Designing a minibinder for YhbY

The target is YhbY, an RNA-binding protein involved in ribosome assembly, from Calditrichota. The site combines a helix near its amino terminus, a short stretch of another helix, and nearby loops, including the carboxy-terminal tail.

Target sequence: MLSGKEKRALRAQGNQLRTEIWVGKEGISEGTLKALENSFNTKELVKIKLQENCPLEKQEVADILCRKTRSELVQILGNTILLYRPLPEEQ

Starting binder, 70 residues: SEEEEEEAMKMILRMLRALKRLTRRMIRAIQSSGLSEEEEEEAAAAVFSVSNRAQDILTSRYDSLMRALQ

Predicted complex (target, then binder):
Amino acid sequence: MLSGKEKRALRAQGNQLRTEIWVGKEGISEGTLKALENSFNTKELVKIKLQENCPLEKQEVADILCRKTRSELVQILGNTILLYRPLPEEQ
Amino acid sequence: SEEEEEEAMKMILRMLRALKRLTRRMIRAIQSSGLSEEEEEEAAAAVFSVSNRAQDILTSRYDSLMRALQ
């Protein structure tokens, strides 16, 4: 679970990230989840953007994505969602 | 070969973890540097900019190897 100080640092880092995932008219698909999971294979911080035609609300999208990928919400800003998941530990 | 590609992917993950550790060390050094809050934010942004770019390069290589193994 991220502290407030940790979230502030991640938001600062996220300000310079490009959008990785777009959620549009079809909402969250299996393709969406697969793309997000693939991004989390190499990244701890992923930026998602909801397109105007998305039928889901921002909080709903964030809740579903966090549950499905076991990630944590860092920020919702405008139509952008920033999610965090630590990289797997070295084996 | 497939084994070489898998080893390269493991190496990239090790590099990504090292990059995260280095980034955290640099941020902590900035925070203990005696700079003003504004100066700390500017220095941190520069560190994150470089770190994010390096992460993108490594991620691109990882993804390319992943596709080759599919």

At the start, the binder's first helix meets target Thr42, Glu44, Pro88 and Glu90, while its second runs from target Ala12, Gln13 and Gln16 across to Thr42 and Lys43. All structures and binding outcomes here are computed, with nothing measured. Each design modifies the running best, initially the starting binder.

What does Gln55Phe, in the binder's second helix, do?

Prediction: The design is far inferior by the score. Binder Gln55 rests against target Lys43, and with phenylalanine the binder cannot be placed reliably. A rigid, nonpolar ring may fit poorly beside this charged loop.

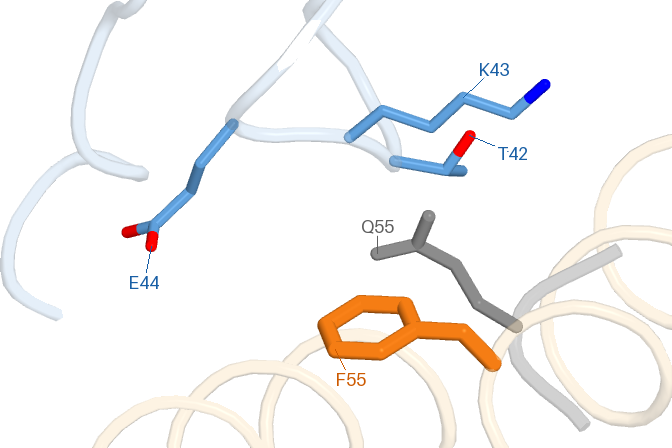
Gln55Phe, with the old side chain in gray, the new one in orange, and target Thr42, Lys43 and Glu44 in blue. Dashes in these pictures mark polar contacts in a single prediction; only those that persist from model to model count as bonds in the text.

How does Arg14Lys, in the first helix, compare with the running best?

Prediction: The two are about level by the score. The arginine only grazes target Glu90, whereas lysine lies against it and forms a salt bridge. The charge is conserved and the closer contact brings no clear gain, so the change is not kept.

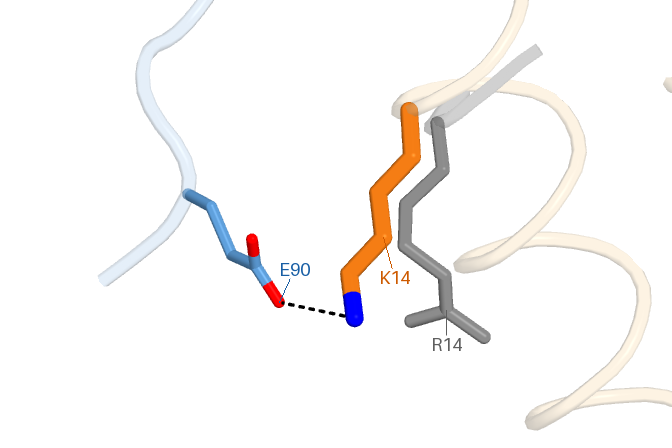
Arg14Lys, shown with target Glu90.

What follows from Phe48Asn in the second helix?

Prediction: This design is inferior by the score. Binder Phe48 covers target Ala12 and Gln13, and the asparagine variant has no dependable placement. A small amide probably cannot replace a broad ring lying along a helix surface.

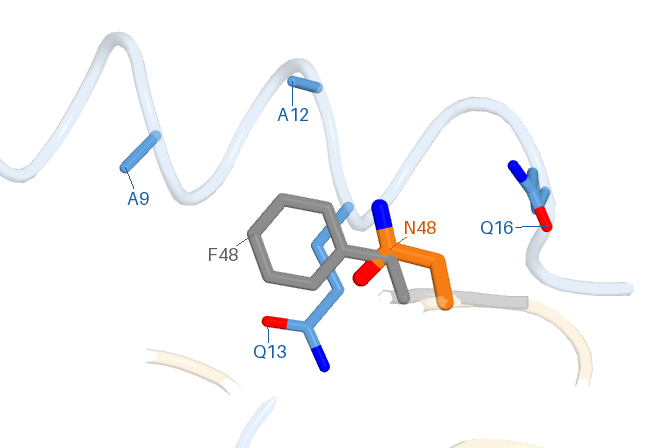
Phe48Asn, shown with target Ala9, Ala12, Gln13 and Gln16.

How does the binder fare with Thr59Gln, further along that helix?

Prediction: By the score, it is inferior. Binder Thr59 hydrogen bonds to target Thr42 and sits against both Thr42 and Lys43. With glutamine the complex becomes uncertain, perhaps because the longer side chain carries its polar group past a nearby partner.

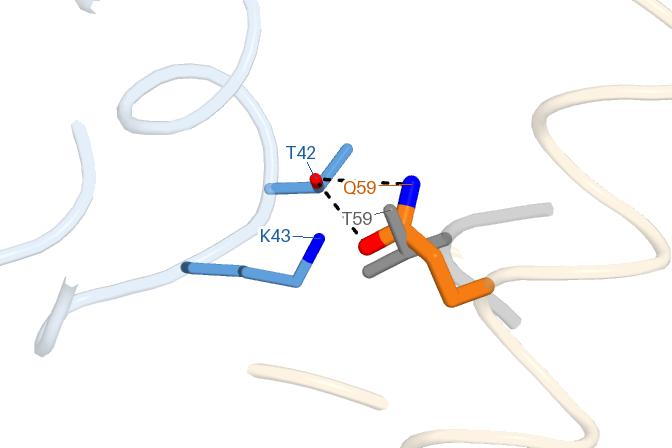
Thr59Gln, shown with target Thr42 and Lys43.

What happens with Leu16Ser/Ser49Asn/Thr59Val?

Prediction: The result is far inferior by the score, with no trustworthy arrangement of the two chains. Binder Leu16 and Thr59 originally meet target Thr42, and the backbone of binder Ser49 hydrogen bonds to target Gln16. Serine offers less nonpolar surface than leucine, and valine lacks threonine's hydroxyl, so the Thr42 contact may suffer twice. The individual effects cannot be separated.

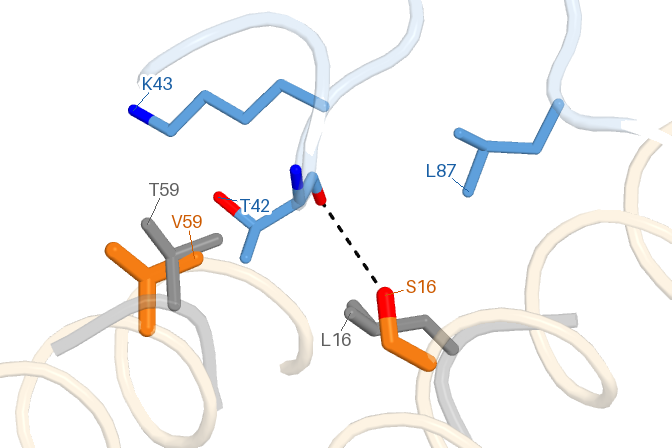
Thr59Val and Leu16Ser, shown with target Thr42, Lys43 and Leu87.

Where does Arg17Met/Gln55Tyr/Tyr62Gln stand?

Prediction: It is far inferior to the running best by the score. Binder Arg17 hydrogen bonds to the backbone of target Pro88 and lies along Glu90, while binder Gln55 and Tyr62 touch target Lys43 and Thr42, respectively. The variant's contacts are uncertain. Methionine cannot donate that hydrogen bond, and a ring at position 55 recalls Gln55Phe, but any of the changes could contribute.

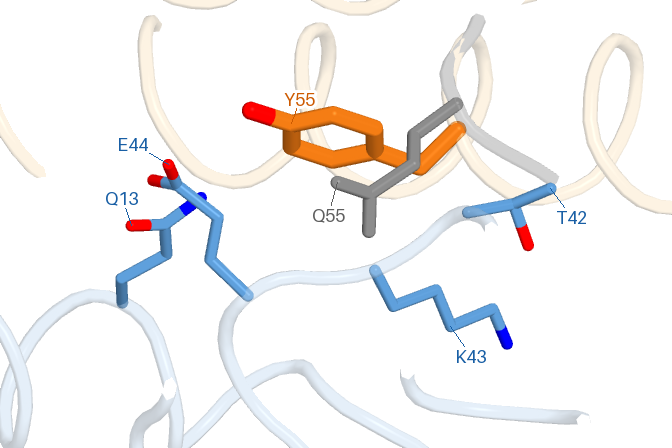
Gln55Tyr, with the variant laid onto the earlier design's pose, beside target Gln13, Thr42, Lys43 and Glu44.

What is the effect of Leu16Tyr/Arg17Lys/Gln55Val?

Prediction: By the score, this combination is far inferior. It alters the binder's contacts with target Thr42, the tail and Lys43 at once, and no reliable complex emerges. Tyrosine adds bulk, lysine has less reach than arginine, and valine is less suited to a helix than glutamine. Each is a possible cost.

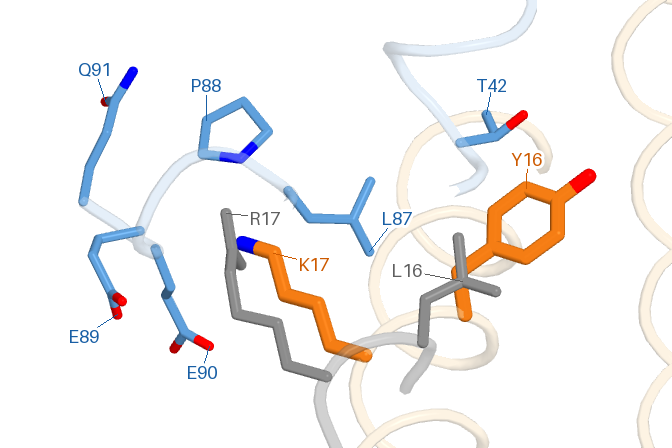
Arg17Lys and Leu16Tyr, shown with target Thr42, Leu87, Pro88, Glu89, Glu90 and Gln91.

How does Leu13Asn/Arg17Lys/Asn52Ser turn out?

Prediction: The design is far inferior by the score, and its position on the target is unresolved. Binder Leu13 only brushes target Asn41 and Thr42, but binder Asn52 hydrogen bonds to the backbone and side chain of target Gln13 and touches Leu17. Serine may be too short to do the same, although the changes at binder positions 13 and 17 could matter as much.

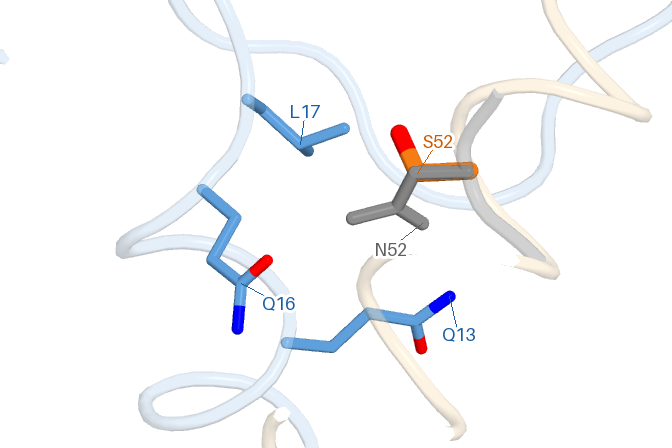
Asn52Ser, with the variant laid onto the earlier design's pose, beside target Gln13, Gln16 and Leu17.

What does Phe48Asp do?

Prediction: It is far inferior by the score. The ring covering target Ala12 and Gln13 is gone, and the binder finds no convincing placement. Aspartate fares worse than the similarly sized asparagine, which suggests an added cost for putting a charge against this uncharged patch.

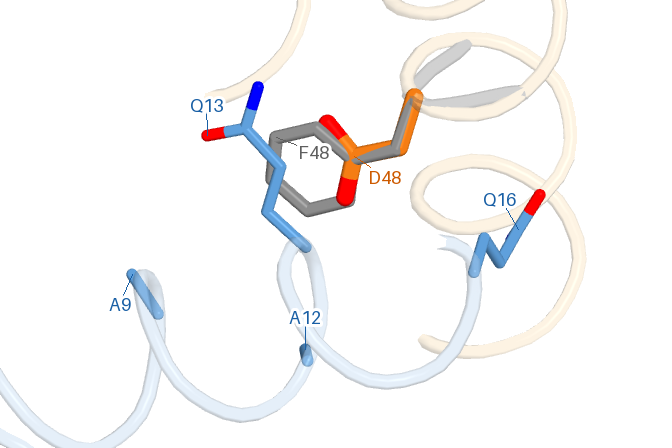
Phe48Asp, with the variant laid onto the earlier design's pose, beside target Ala9, Ala12, Gln13 and Gln16.

How does Arg14Lys/Arg17Tyr/Ser51Tyr compare?

Prediction: This variant is inferior by the score, and its contacts cannot be assigned with confidence. Arg14Lys makes little difference alone, so suspicion falls on the tyrosines. One replaces the arginine that bonds to target Pro88, and the other adds bulk where binder Ser51 skims target Gln13.

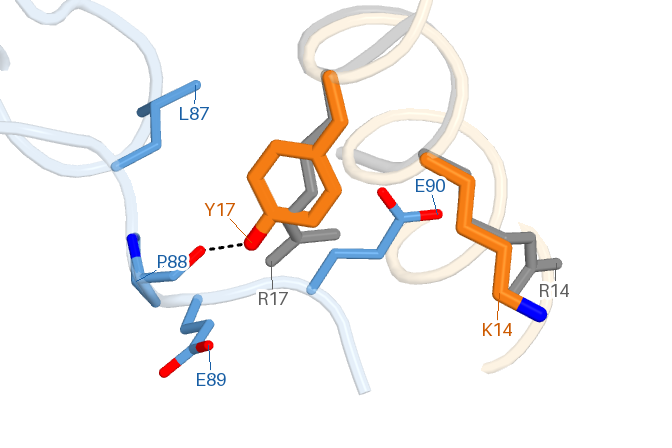
Arg17Tyr and Arg14Lys, shown with target Leu87, Pro88, Glu89 and Glu90.

What comes of Arg17Val alone?

Prediction: By the score, the design is inferior. Valine makes only glancing contact with target Leu87, Pro88 and Glu89, losing arginine's hydrogen bond to the Pro88 backbone and its contact with Glu90. The acidic tail appears to suit a long, positively charged hydrogen bond donor.

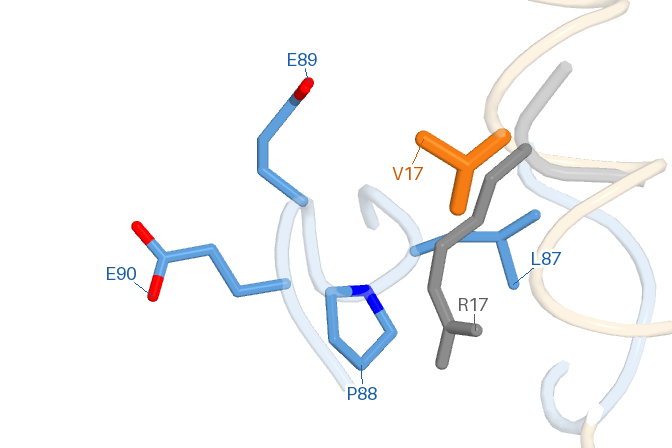
Arg17Val, shown with target Leu87, Pro88, Glu89 and Glu90.

How does the binder fare with Thr59Ser?

Prediction: It is far superior by the score and becomes the running best. Serine keeps the hydrogen bond to target Thr42 while giving up threonine's packing against Thr42 and Lys43. Elsewhere, binder Phe48 gains contact with target Gln16 and binder Asp56 forms a salt bridge with target Arg18, though the backbone of binder Ser49 loses its bond to Gln16. Removing a methyl group while keeping the hydroxyl may let the helix settle more comfortably, which also fits the result with the larger glutamine.

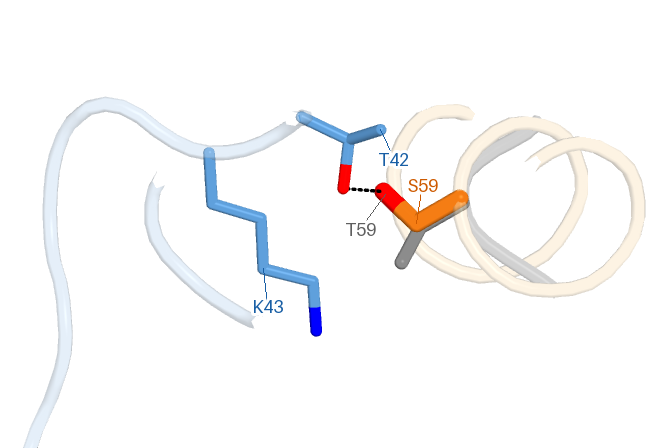
Thr59Ser, shown with target Thr42 and Lys43.

With Ser59 carried forward, what does Tyr62Asp in the second helix do?

Prediction: The result is far inferior by the score. Tyrosine leans on target Thr42, whereas aspartate makes no lasting target contact. Binder Ser59 now touches Thr42 without its hydrogen bond, and binder Gln55 leaves target Lys43. The ring probably helps hold this end of the helix in place.

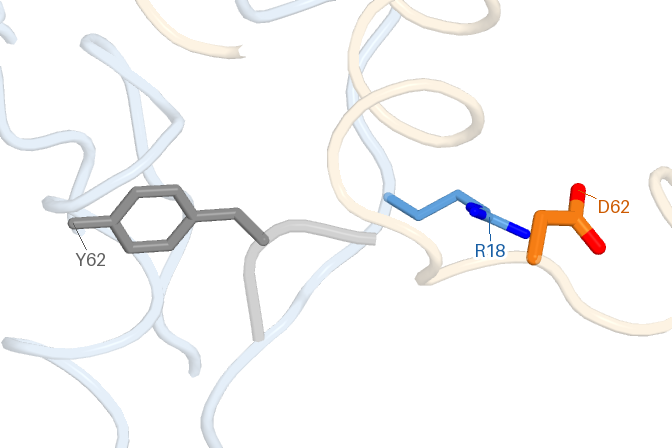
Tyr62Asp, with the old binder laid onto the new pose, shown with target Arg18.

Where does Glu7Ala/Lys20Leu/Ser59Asp stand?

Prediction: By the score, it is far inferior. Binder position 7 has no stable target contact in either form. Binder Leu20 trades lysine's salt bridge with target Glu44 for contact with Leu87 while still touching Glu44, and binder Arg24 gains bonds to target Glu44 and Tyr84. Binder Asp59 keeps the hydrogen bond to target Thr42 and adds a salt bridge with Lys43. However, binder Phe48, Asn52 and Gln55 lose contact with target Gln16, Leu17 and Lys43, respectively. The new bonds may not repay a less well seated second helix, though no single change can be blamed.

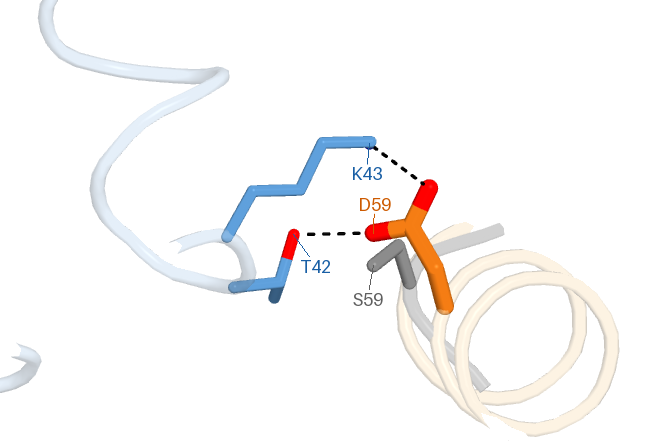
Ser59Asp, shown with target Thr42 and Lys43.

What follows from Arg14Lys/Asp56Gln/Ser59Gln?

Prediction: This design is far inferior by the score and cannot be docked with confidence. In the running best, binder Arg14 touches target Glu90, and binder Asp56 pairs with target Arg18 and Lys43 while sitting near the like-charged Glu20. Glutamine at 56 removes the charge behind both the attraction and the repulsion. Glutamine at 59, already unfavorable alone, plausibly contributes too.

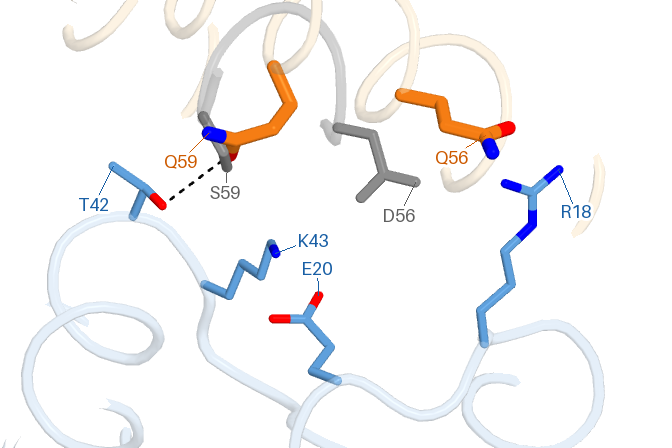
Ser59Gln and Asp56Gln, shown with target Arg18, Glu20, Thr42 and Lys43.

What happens with Lys20Leu/Ala44Met/Phe48Tyr?

Prediction: The design is far superior by the score, and all three changes enter the running best. Binder Met44 reaches target Ala9, where alanine had no steady contact. Binder Tyr48 covers target Ala9, Ala12 and Gln13 and hydrogen bonds to the Ala9 backbone. Binder Leu20 lies against target Glu44 and Leu87, with binder Arg24 taking over the salt bridge to Glu44.

Binder Gln31 also gains a hydrogen bond to the backbone of target Lys5, and binder Glu40 a salt bridge with target Arg8. Binder Gln55 and Asp56 let go of target Lys43, and Asp56 is no longer close to target Glu20. Fuller coverage of the target's amino-terminal helix is a likely reason for the gain, but the credit belongs to the combination.

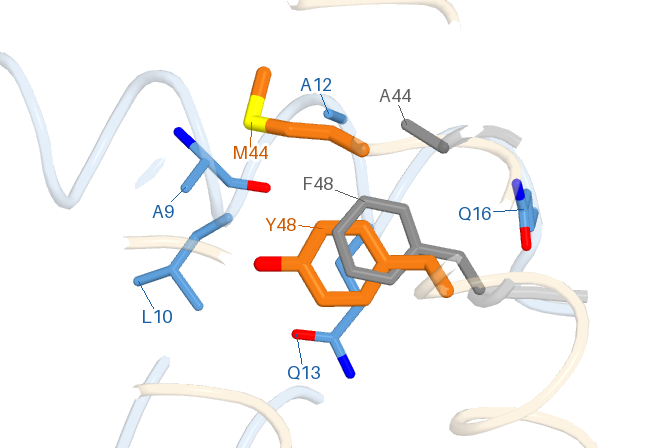
Phe48Tyr and Ala44Met, shown with target Ala9, Leu10, Ala12, Gln13 and Gln16.

How does Leu16Asn/Ile27Ala/Tyr48Leu compare with this running best?

Prediction: It is far inferior by the score, and the binder's placement becomes doubtful. Asparagine puts a polar group where binder Leu16 meets target Thr42, alanine shortens a side chain that just reaches target Ala9, and leucine lacks the ring and hydroxyl of binder Tyr48. Lost packing is a reasonable explanation, though each change's share is unknown.

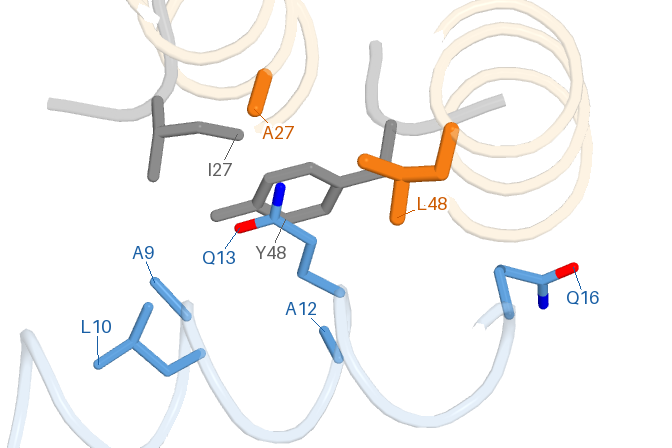
Tyr48Leu and Ile27Ala, shown with target Ala9, Leu10, Ala12, Gln13 and Gln16.

What is the effect of Tyr48Gln?

Prediction: By the score, the variant is far inferior. Glutamine preserves the hydrogen bond to the backbone of target Ala9 and still touches Gln13, but no longer covers Ala9 and Ala12. The bond alone appears insufficient without a broad ring over those alanines.

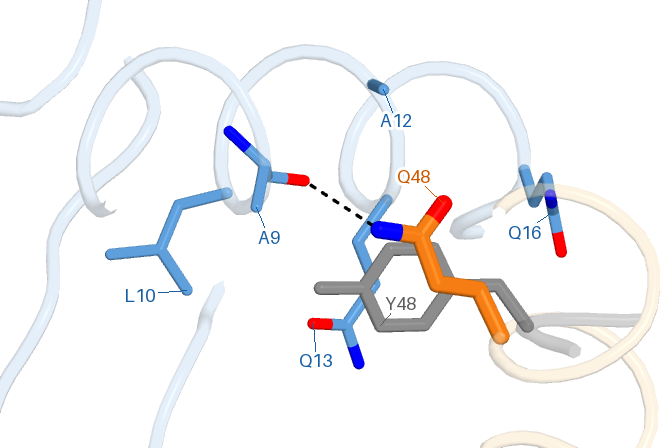
Tyr48Gln, shown with target Ala9, Leu10, Ala12, Gln13 and Gln16.

How does Met44Trp, in the second helix, turn out?

Prediction: This design is far inferior by the score. Tryptophan contacts target Arg8 and Ala12 instead of Ala9. Binder Gln31 and Asn52 lose hydrogen bonds to target Lys5 and Gln16, respectively, and binder Arg14 loses its packing against target Glu90. Binder Asp56 regains its salt bridge with target Lys43 but again approaches Glu20. Such scattered effects suggest that the bulky ring shifts the binder, whereas flexible methionine fits the space.

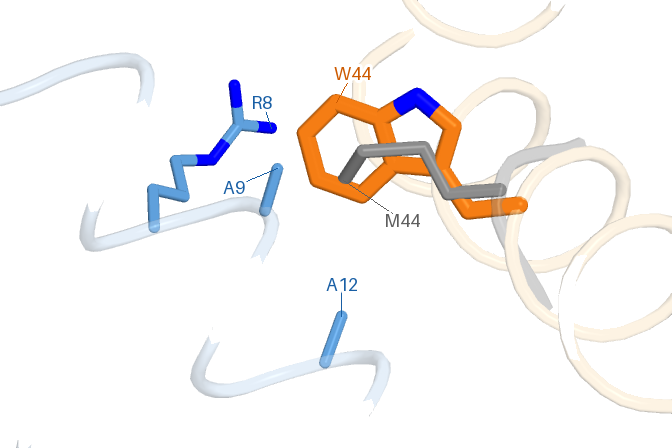
Met44Trp, shown with target Arg8, Ala9 and Ala12.

The best design overall carries Lys20Leu/Ala44Met/Phe48Tyr/Thr59Ser and is far superior to the start by the score. Its interface is predicted with confidence.

Final sequence: SEEEEEEAMKMILRMLRALLRLTRRMIRAIQSSGLSEEEEEEAMAAVYSVSNRAQDILSSRYDSLMRALQ

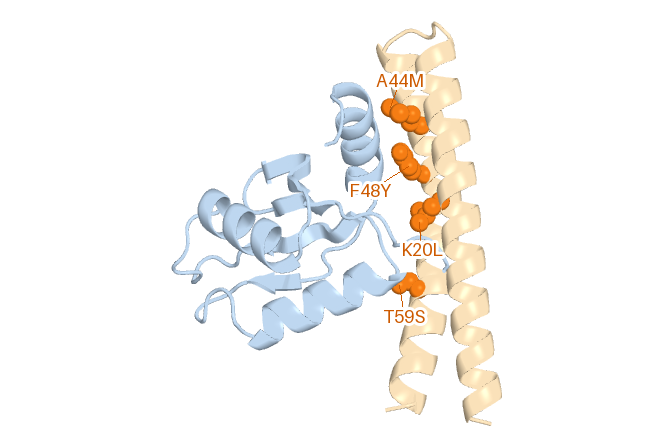
The whole final complex, with the target pale blue, the binder pale orange, and side chains that differ from the start as orange spheres.

Against the target's amino-terminal helix, the predictions favor an aromatic ring at binder position 48. The best arrangement pairs Tyr48 with flexible Met44 and has Leu20 against target Glu44 and Leu87, although their benefit is seen only as a set. Around them, binder Gln31 bonds to the backbone of target Lys5, binder Glu40 and Glu41 pair with target Arg8, and binder Asn52 bonds to target Gln13 and Gln16.

At target Thr42, the predictions favor a small hydroxyl side chain at binder position 59, flanked by Tyr62 and, on less direct evidence, nonpolar Leu16. The target's acidic residues suit positive partners: binder Arg17 along the tail, arginine or lysine at 14 near target Glu90, and binder Arg24 beside target Glu44.

The predictions argue against replacing the ring at binder position 48 with an amide or acid, and against tryptophan at 44, phenylalanine at 55, glutamine at 59, aspartate at 62 and valine at 17. They favor added salt bridges and hydrogen bonds where the second helix also stays well seated on the target.